# Annotated variants of a minibinder against a plant aminotransferase-domain protein

The target is an aminotransferase class I/classII large domain-containing protein from Mesangiospermae.

Target sequence: MDETIKFYKENTDIIVDTFKSLGFDVYGGRNAPYVWVHFPGRSSWDVFAEILEKAHVVTTPGSGFGPAGEGFVRVSAFGHRANIKEAAKRIKQLYR

Starting binder sequence: MKLDEMYERVKEDGEENGTDVEPVKPFDNPDGSNDYLVFLDKTLNKYFVLSSKGDVFEAIDLP

The predicted pose of the binder on its target:
Amino acid sequence: MDETIKFYKENTDIIVDTFKSLGFDVYGGRNAPYVWVHFPGRSSWDVFAEILEKAHVVTTPGSGFGPAGEGFVRVSAFGHRANIKEAAKRIKQLYR
Amino acid sequence: MKLDEMYERVKEDGEENGTDVEPVKPFDNPDGSNDYLVFLDKTLNKYFVLSSKGDVFEAIDLP
């Protein structure tokens, strides 16, 4: 856990800072490199589909983890930093 | 198009274009509309998404 979080910390920070700068509430990123983003009043699937169709970034709809996940998407910080930075750029453009 | 057809479409596209493609993961809308299939083009080392509407686009997959 500690080694994985340390290894992906910059990726996690990029994702967290991106969504926070756009005014979203974000959670997680402490025990695993997954960030949960709350989209009030929207379904998880609709947000997932919007990010995918408009920003071309694959996330995970939170509703797939049960009713408590509804209204959230999970954003993975696993992966190459260049991809995380490009995903962040696309998300900023979508929600600017 | 249904998810089973989408898997076949990805296989056919790879064969037609001479690229080595691999399905990665599906996203199946619970209400049965507008599904997605993420696939990896191993030749380009890039991820793509096929929608149930037949659209294909490059995407960043965050595993």
């Amino acid at each position: 856990m500690d080694e994985t979080i340390k290894f992906y910390k910059e990726n996690t920070d990029i994702i967290v800072d991106t969504f926070k700068s756009l005014g979203f509430d974000v959670y997680g990123g402490r025990n695993a490199p997954y960030v949960w983003v709350h989209f009030p009043g929207r379904s998880s699937w609709d947000v997932f589909a919007e990010i995918l169709e408009k920003a071309h970034v694959v996330t995970t709809p939170g509703s797939g983890f049960g009713p408590a996940g509804e209204g959230f998407v999970r954003v993975s910080a696993f992966g190459h930093r260049a991809n995380i930075k490009e995903a962040a750029k696309r998300i900023k453009q979508l929600y600017r | 198009m249904k998810l089973d057809e989408m898997y076949e479409r990805v296989k056919e596209d790879g064969e037609e274009n001479g690229t080595d493609v691999e399905p990665v993961k599906p996203f199946d809308n619970p209400d049965g509309s507008n599904d997605y299939l993420v696939f990896l083009d191993k030749t380009l080392n890039k991820y793509f998404v096929l929608s149930s509407k037949g659209d294909v686009f490059e995407a960043i997959d965050l595993p």

Every structure and binding outcome here is a computed prediction, and none comes from measurement.

## L62Q

The L62Q variant is predicted to bind about as well as the starting design, which remains the current lead. In the binder's C-terminal loop, Leu62 rests against target Val57 and Ser76. Glutamine gives up Val57 but hydrogen-bonds to the Ser76 backbone, while binder Glu58 loses its salt bridge to target Arg90. The new bond may offset these losses.

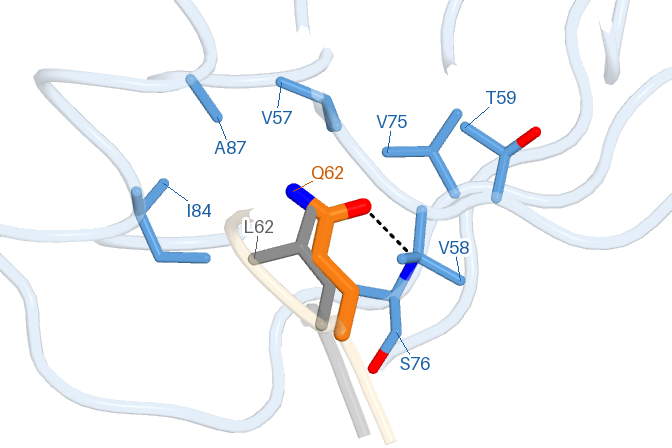
L62Q near target Val57, Val75 and Ser76, with the old side chain in gray, the new one in orange and target residues in blue. In every panel, a dashed line is a polar contact in that particular model; only those that persist from model to model count as bonds in the text.

## S51M+I60T

Against the current lead, S51M+I60T comes out far worse in predicted binding. Binder Ser51, on strand 3, only grazes target Glu53, whereas loop residue Ile60 lies against the target helix bearing Asn83, Glu86, Ala87 and Arg90. The variant cannot be placed reliably, so its contacts are unknown. A smaller, polar threonine may cover that helix poorly, though the methionine could also be responsible.

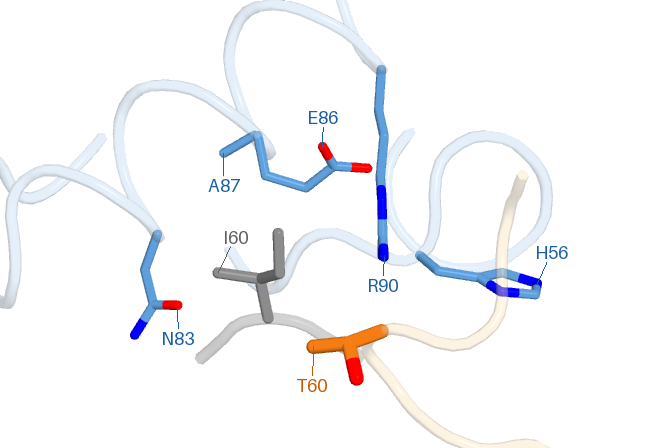
I60T, overlaid on the earlier design's pose, beside target His56, Ala87 and Arg90.

## D28A+D61V

My read on D28A+D61V is a predicted gain in affinity. Binder position 28 skims target Trp45 before and after. In the binder's loop, Val61 settles against target Val58, which Asp61 hardly reached. Neighboring binder Leu62 gains backbone hydrogen bonds to target Val58 and Ser76 and trades Val57 for Val75, while binder Glu58 loses its bonds to target His56 and Arg90.

Valine favors an extended backbone and may help align this loop, but neither edit is tested alone. Both carry forward into the current lead.

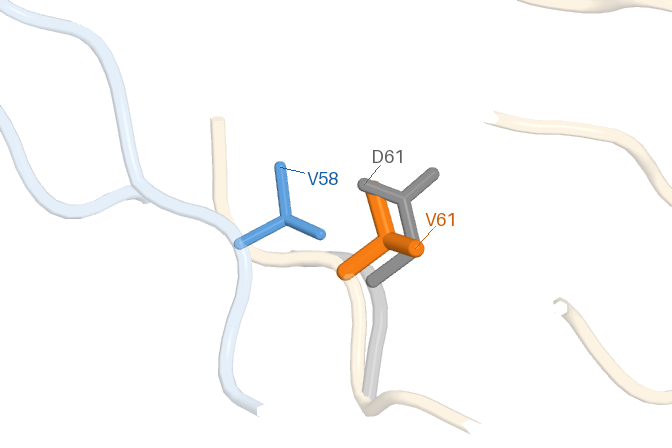
D61V beside target Val58.

## N34V+A59P

The expected consequence of N34V+A59P is greatly weakened binding. Both sit in binder loops, with Asn34 brushing target Trp45 and Ala59 resting on target His56. No trustworthy arrangement of the complex emerges. Proline restricts the backbone and might disturb the hydrogen bonds from adjacent binder Ile60 to target His56 and Val58, although its effect cannot be separated from the valine's.

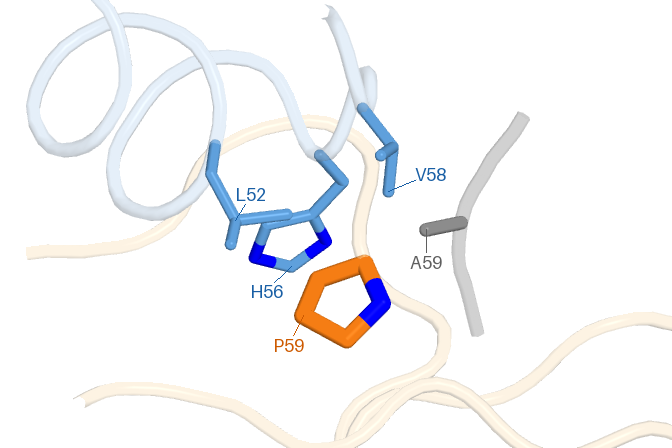
A59P, superimposed on the earlier design's pose, with target Leu52, His56 and Val58.

## P30L+Y36T+I60H

The P30L+Y36T+I60H variant is modelled as a much weaker binder than the current lead. Binder Pro30 normally meets target Trp45, and binder Tyr36, on strand 2, spans target Trp45, Phe48, Ala49, Leu52 and Glu53. Binder Ile60 covers a second target helix. The variant's placement is too uncertain to interpret, but altering the contacts with both helices at once plausibly removes too much support.

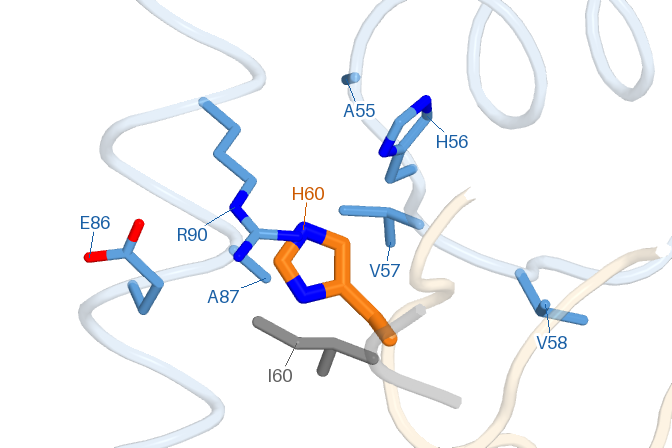
I60H, overlaid on the earlier design's pose, among target His56, Glu86, Ala87 and Arg90.

## N34F+I60S

Compared with the current lead, N34F+I60S has worse predicted binding. Binder Phe34 makes only glancing contact with target Trp45 and Glu53. Binder Ser60 keeps the backbone hydrogen bonds and adds a bond to target Arg90, but loses isoleucine's packing along the helix. Binder Leu62 also stops packing against target Ser76. This suggests that a polar bond is a poor substitute for nonpolar bulk at position 60.

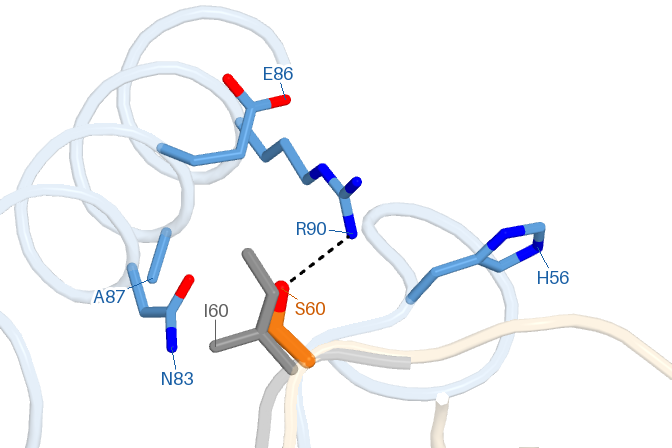
I60S with target Asn83, Glu86, Ala87 and Arg90.

## F27V+E58N

I read F27V+E58N as a large loss in predicted affinity. Phe27, on binder strand 1, fits among target Trp45, Phe48, Val58 and Pro61. The variant docks differently, with Val27 against target Leu52 and His56, and binder Asn58 lacks the faint His56 contact that glutamate made. Removing the ring may destabilize the original orientation, though the two edits are not separated.

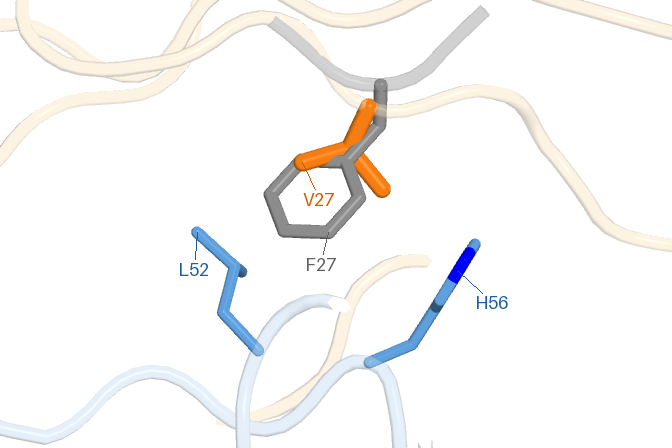
F27V near target Leu52 and His56, with the old binder superimposed on the new pose.

## P63I

The computed consequence of P63I is preserved binding, and the current lead stays. The binder's terminal proline lightly brushes a broad patch of target, whereas isoleucine sits firmly against target Val58 and Thr59. Meanwhile, binder Leu62 exchanges packing against target Ser76 for Val57. Better-defined contacts at a chain end need not yield a net benefit.

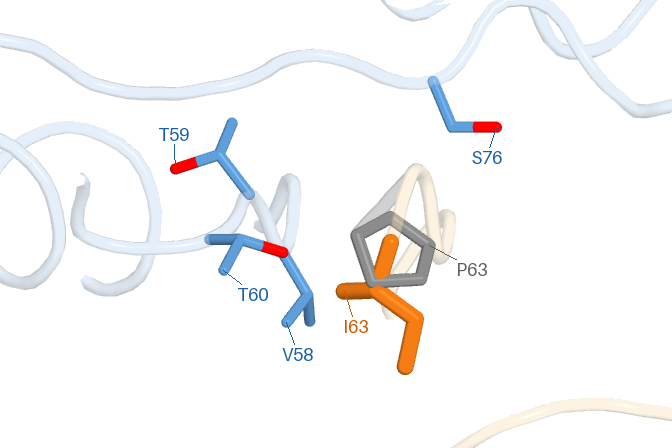
P63I beside target Val58, Thr59, Thr60 and Ser76.

## A59F

The A59F variant is predicted to bind far more weakly than the current lead. Binder Ala59 rests on target His56, but phenylalanine goes to target Val58 instead. That valine loses its packing with binder Val38 and Val61 and its backbone hydrogen bond with binder Leu62. The ring appears to displace useful contacts, and here a single edit accounts for the outcome.

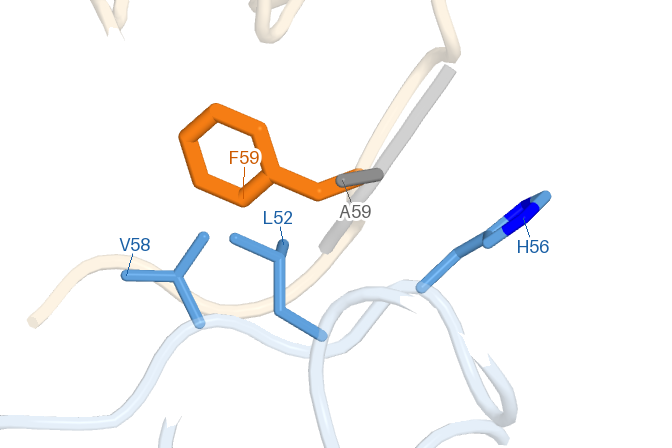
A59F with target Leu52, His56 and Val58.

## F27I+N29S

Set against the current lead, F27I+N29S is about equivalent in predicted binding and is not kept. Binder Ile27 holds target Trp45 and Phe48 but misses Val58 and Pro61, while binder Ser29 still meets Trp45. Elsewhere some packing is lost, but binder Asn34 hydrogen-bonds to target Glu53 and binder Glu58 regains its salt bridge with target Arg90. These gains may compensate for the missing ring.

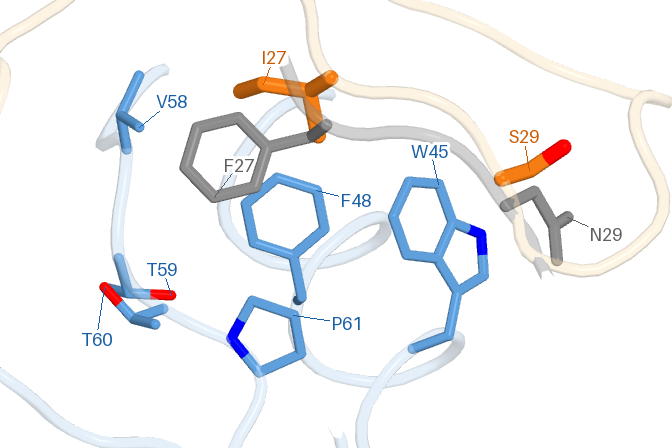
F27I+N29S near target Trp45, Phe48, Val58 and Pro61.

## F27Q+V38M+V49Y

For F27Q+V38M+V49Y, the prediction points to a large loss in affinity. All three lie on binder strands. Gln27 retains only target Phe48, Met38 loses valine's contact with target Val58, and Tyr49 keeps target Leu52 while also reaching Val58. A polar amide probably suits the hydrophobic patch poorly, but the two larger side chains may contribute as well.

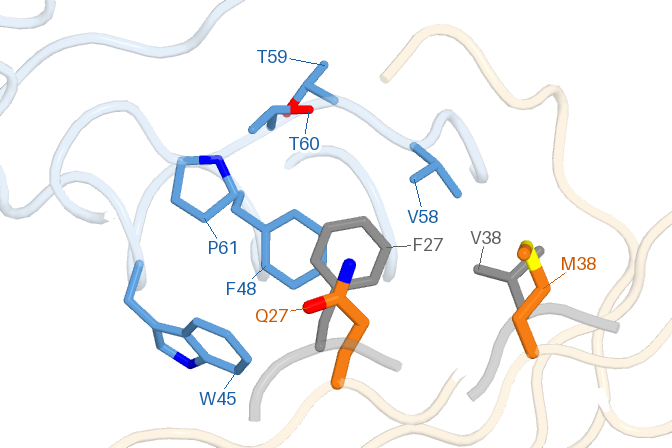
F27Q+V38M with target Trp45, Phe48 and Val58.

## D13L+F39Y+P63I

The modelled consequence of D13L+F39Y+P63I is strengthened binding, and all three edits join the current lead. Binder Ile63 again lies against target Val58 and Thr59, and binder Leu62 gains target Val57 while losing Ile84. Binder positions 13, in the helix, and 39, on strand 2, make no consistent target contact before or after.

Because P63I alone made little difference, the other edits probably matter, perhaps through the binder's own fold. The contacts do not explain how.

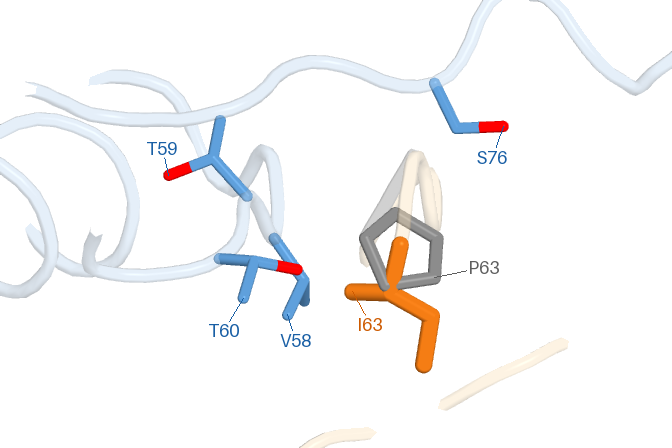
P63I near target Val58, Thr59 and Ser76.

## F27V+Y36N

The F27V+Y36N variant is expected to be a far weaker binder than the current lead. Binder Val27 keeps target Trp45 and Phe48 but loses Val58 and Pro61. Binder Asn36 reaches only target Leu52, giving up most of tyrosine's footprint and its hydrogen bond to Glu53. Both original rings meet Trp45 and Phe48, so shrinking them together likely leaves that surface poorly covered.

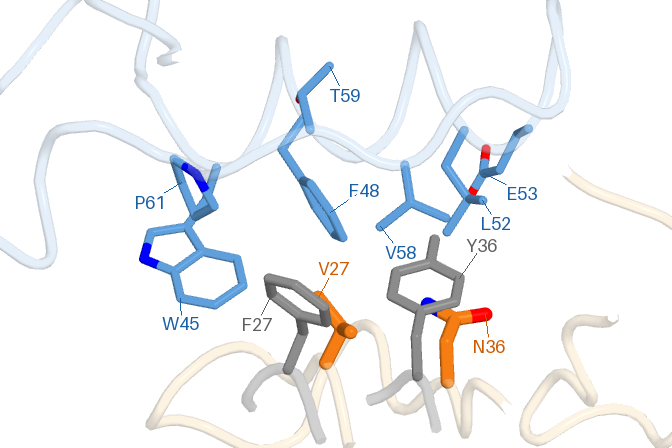
F27V+Y36N facing target Trp45, Phe48, Leu52 and Glu53.

## F27M+L62F+I63V

Relative to the current lead, F27M+L62F+I63V is far worse in computed binding. Binder Phe62 reaches further, adding target Thr59, Ile84 and Ala87, but loses the backbone hydrogen bond to Ser76. Binder Met27 lets go of target Val58 and Pro61, and binder Val63 keeps only faint contacts. The extra packing seems unable to repay these losses, though no single edit can be blamed.

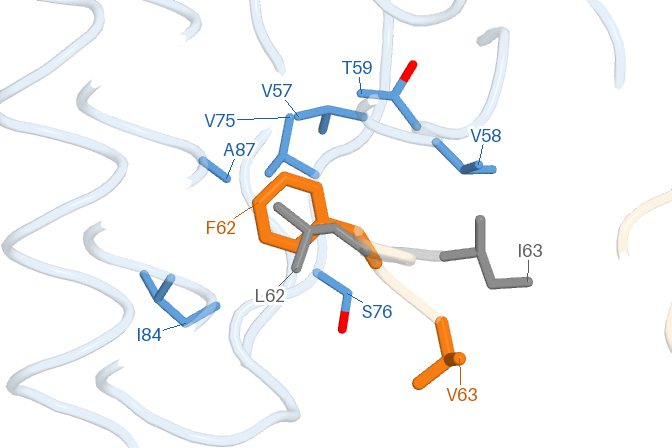
L62F+I63V among target Val57, Thr59, Ser76 and Ile84.

## V49Y+I60Y+L62W

My reading of V49Y+I60Y+L62W is a steep drop in predicted affinity. Binder Trp62 extends to target Ile15, Phe19, Ala88 and Ile91, and binder Tyr49 adds target His56. However, binder Tyr60 loses target Asn83 and Ala87, while binder Phe57 and Ala59 come away from target Leu52 and His56, respectively. Together, the bulky rings may keep the rest of the binder from seating closely.

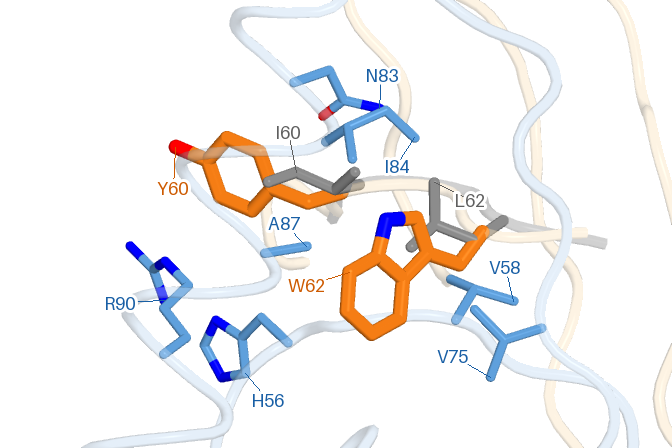
I60Y+L62W with target His56, Val75, Ile84 and Arg90.

## N34L

N34L leaves predicted binding essentially unchanged and is not carried forward. Like the asparagine it replaces in this binder loop, leucine only skims target Trp45, and it adds a glancing contact with Glu53. Binder Tyr36 loses target Ala49. Position 34 seems too peripheral for added hydrophobicity to help.

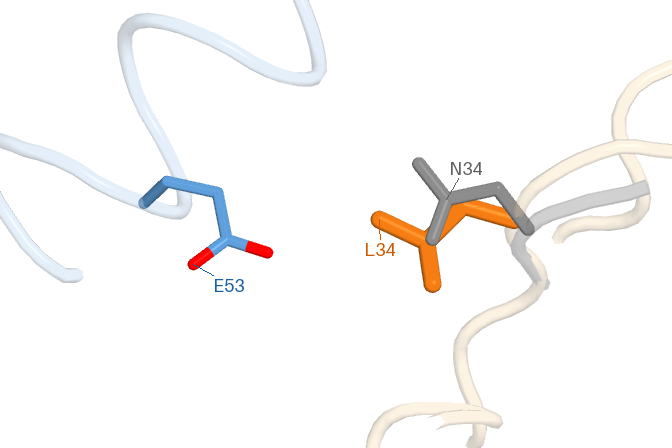
N34L beside target Glu53.

## P26A+A28S+L44E

The P26A+A28S+L44E variant is predicted to bind much like the current lead, which stays in place. Binder positions 26, on strand 1, and 44, in a loop, have no lasting target contact in either form. Binder Ser28 grazes target Trp45 as alanine did. The outcome fits an interface left largely undisturbed.

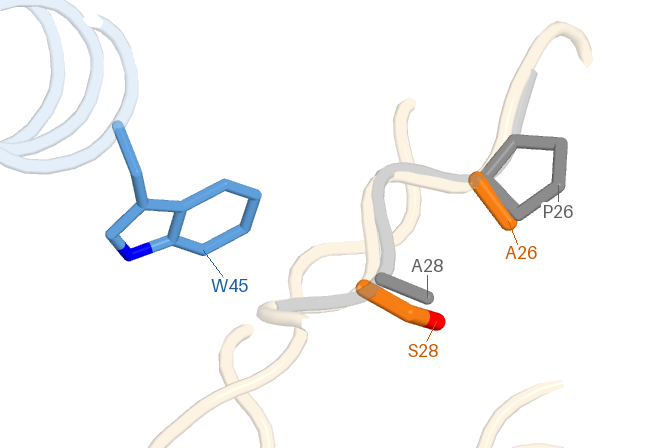
P26A+A28S with target Trp45.

## Y36W

Against the current lead, Y36W comes out better in predicted binding and is kept. Binder Trp36 meets the same target residues as tyrosine, namely Trp45, Phe48, Ala49, Leu52 and Glu53, and still hydrogen-bonds to Glu53. The larger indole plausibly covers this helix face more fully while retaining a hydrogen-bond donor. The gain comes despite binder Asp31 now lying near the like-charged target Asp46.

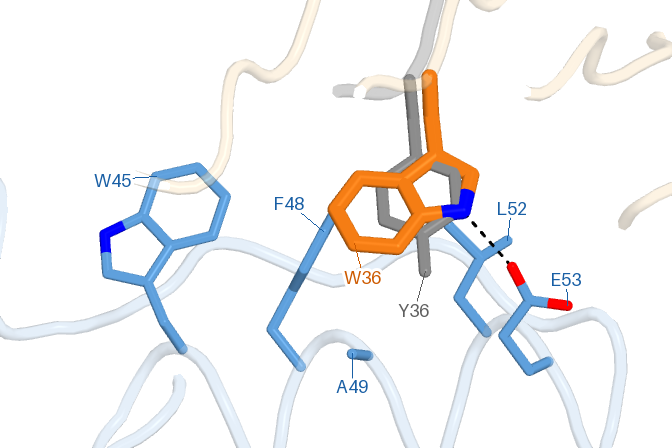
Y36W against target Trp45, Phe48, Ala49, Leu52 and Glu53.

## D13L+D28A+Y36W+F39Y+D61V+P63I

The best design overall combines these edits and is predicted to bind far better than the start, with a confidently modelled interface.

Final binder sequence: MKLDEMYERVKELGEENGTDVEPVKPFANPDGSNDWLVYLDKTLNKYFVLSSKGDVFEAIVLI

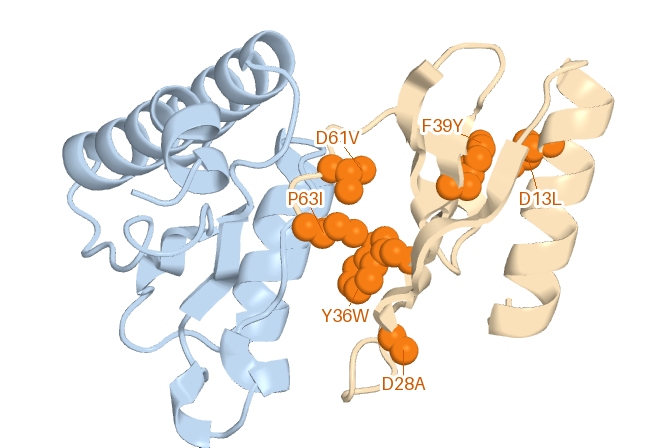
The whole final complex, with the target in pale blue, the binder in pale orange and side chains that differ from the start as orange spheres.

## What this target wants from a binder

The predictions favor broad hydrophobic cover of the target helix running from Trp45 to Glu53. Binder position 36 does best with a large aromatic that can donate a hydrogen bond, with tryptophan ahead of tyrosine. Phenylalanine suits binder position 27, and isoleucine is tolerated alongside N29S. Binder Val38, Val49 and Phe57 extend this cover across target Val58, Leu52 and His56.

They also favor a C-terminal binder loop whose backbone pairs with target His56, Val58 and Ser76. That loop fares best with a small alanine at 59, isoleucine at 60 against the second target helix, valine at 61 and leucine at 62. Glutamine at 62 is tolerated in the starting design, and isoleucine at 63 brings no clear gain alone.

The clearest thing to avoid is a bulky ring at binder position 59. Polar replacements at 60, small polar residues at 36, aromatics at 49 or 62, and valine, glutamine or methionine at 27 all appear only in losing combinations, so those warnings are less certain. Overall, the predictions favor side chains that fill the hydrophobic patches while leaving the backbone pairing and neighboring contacts intact.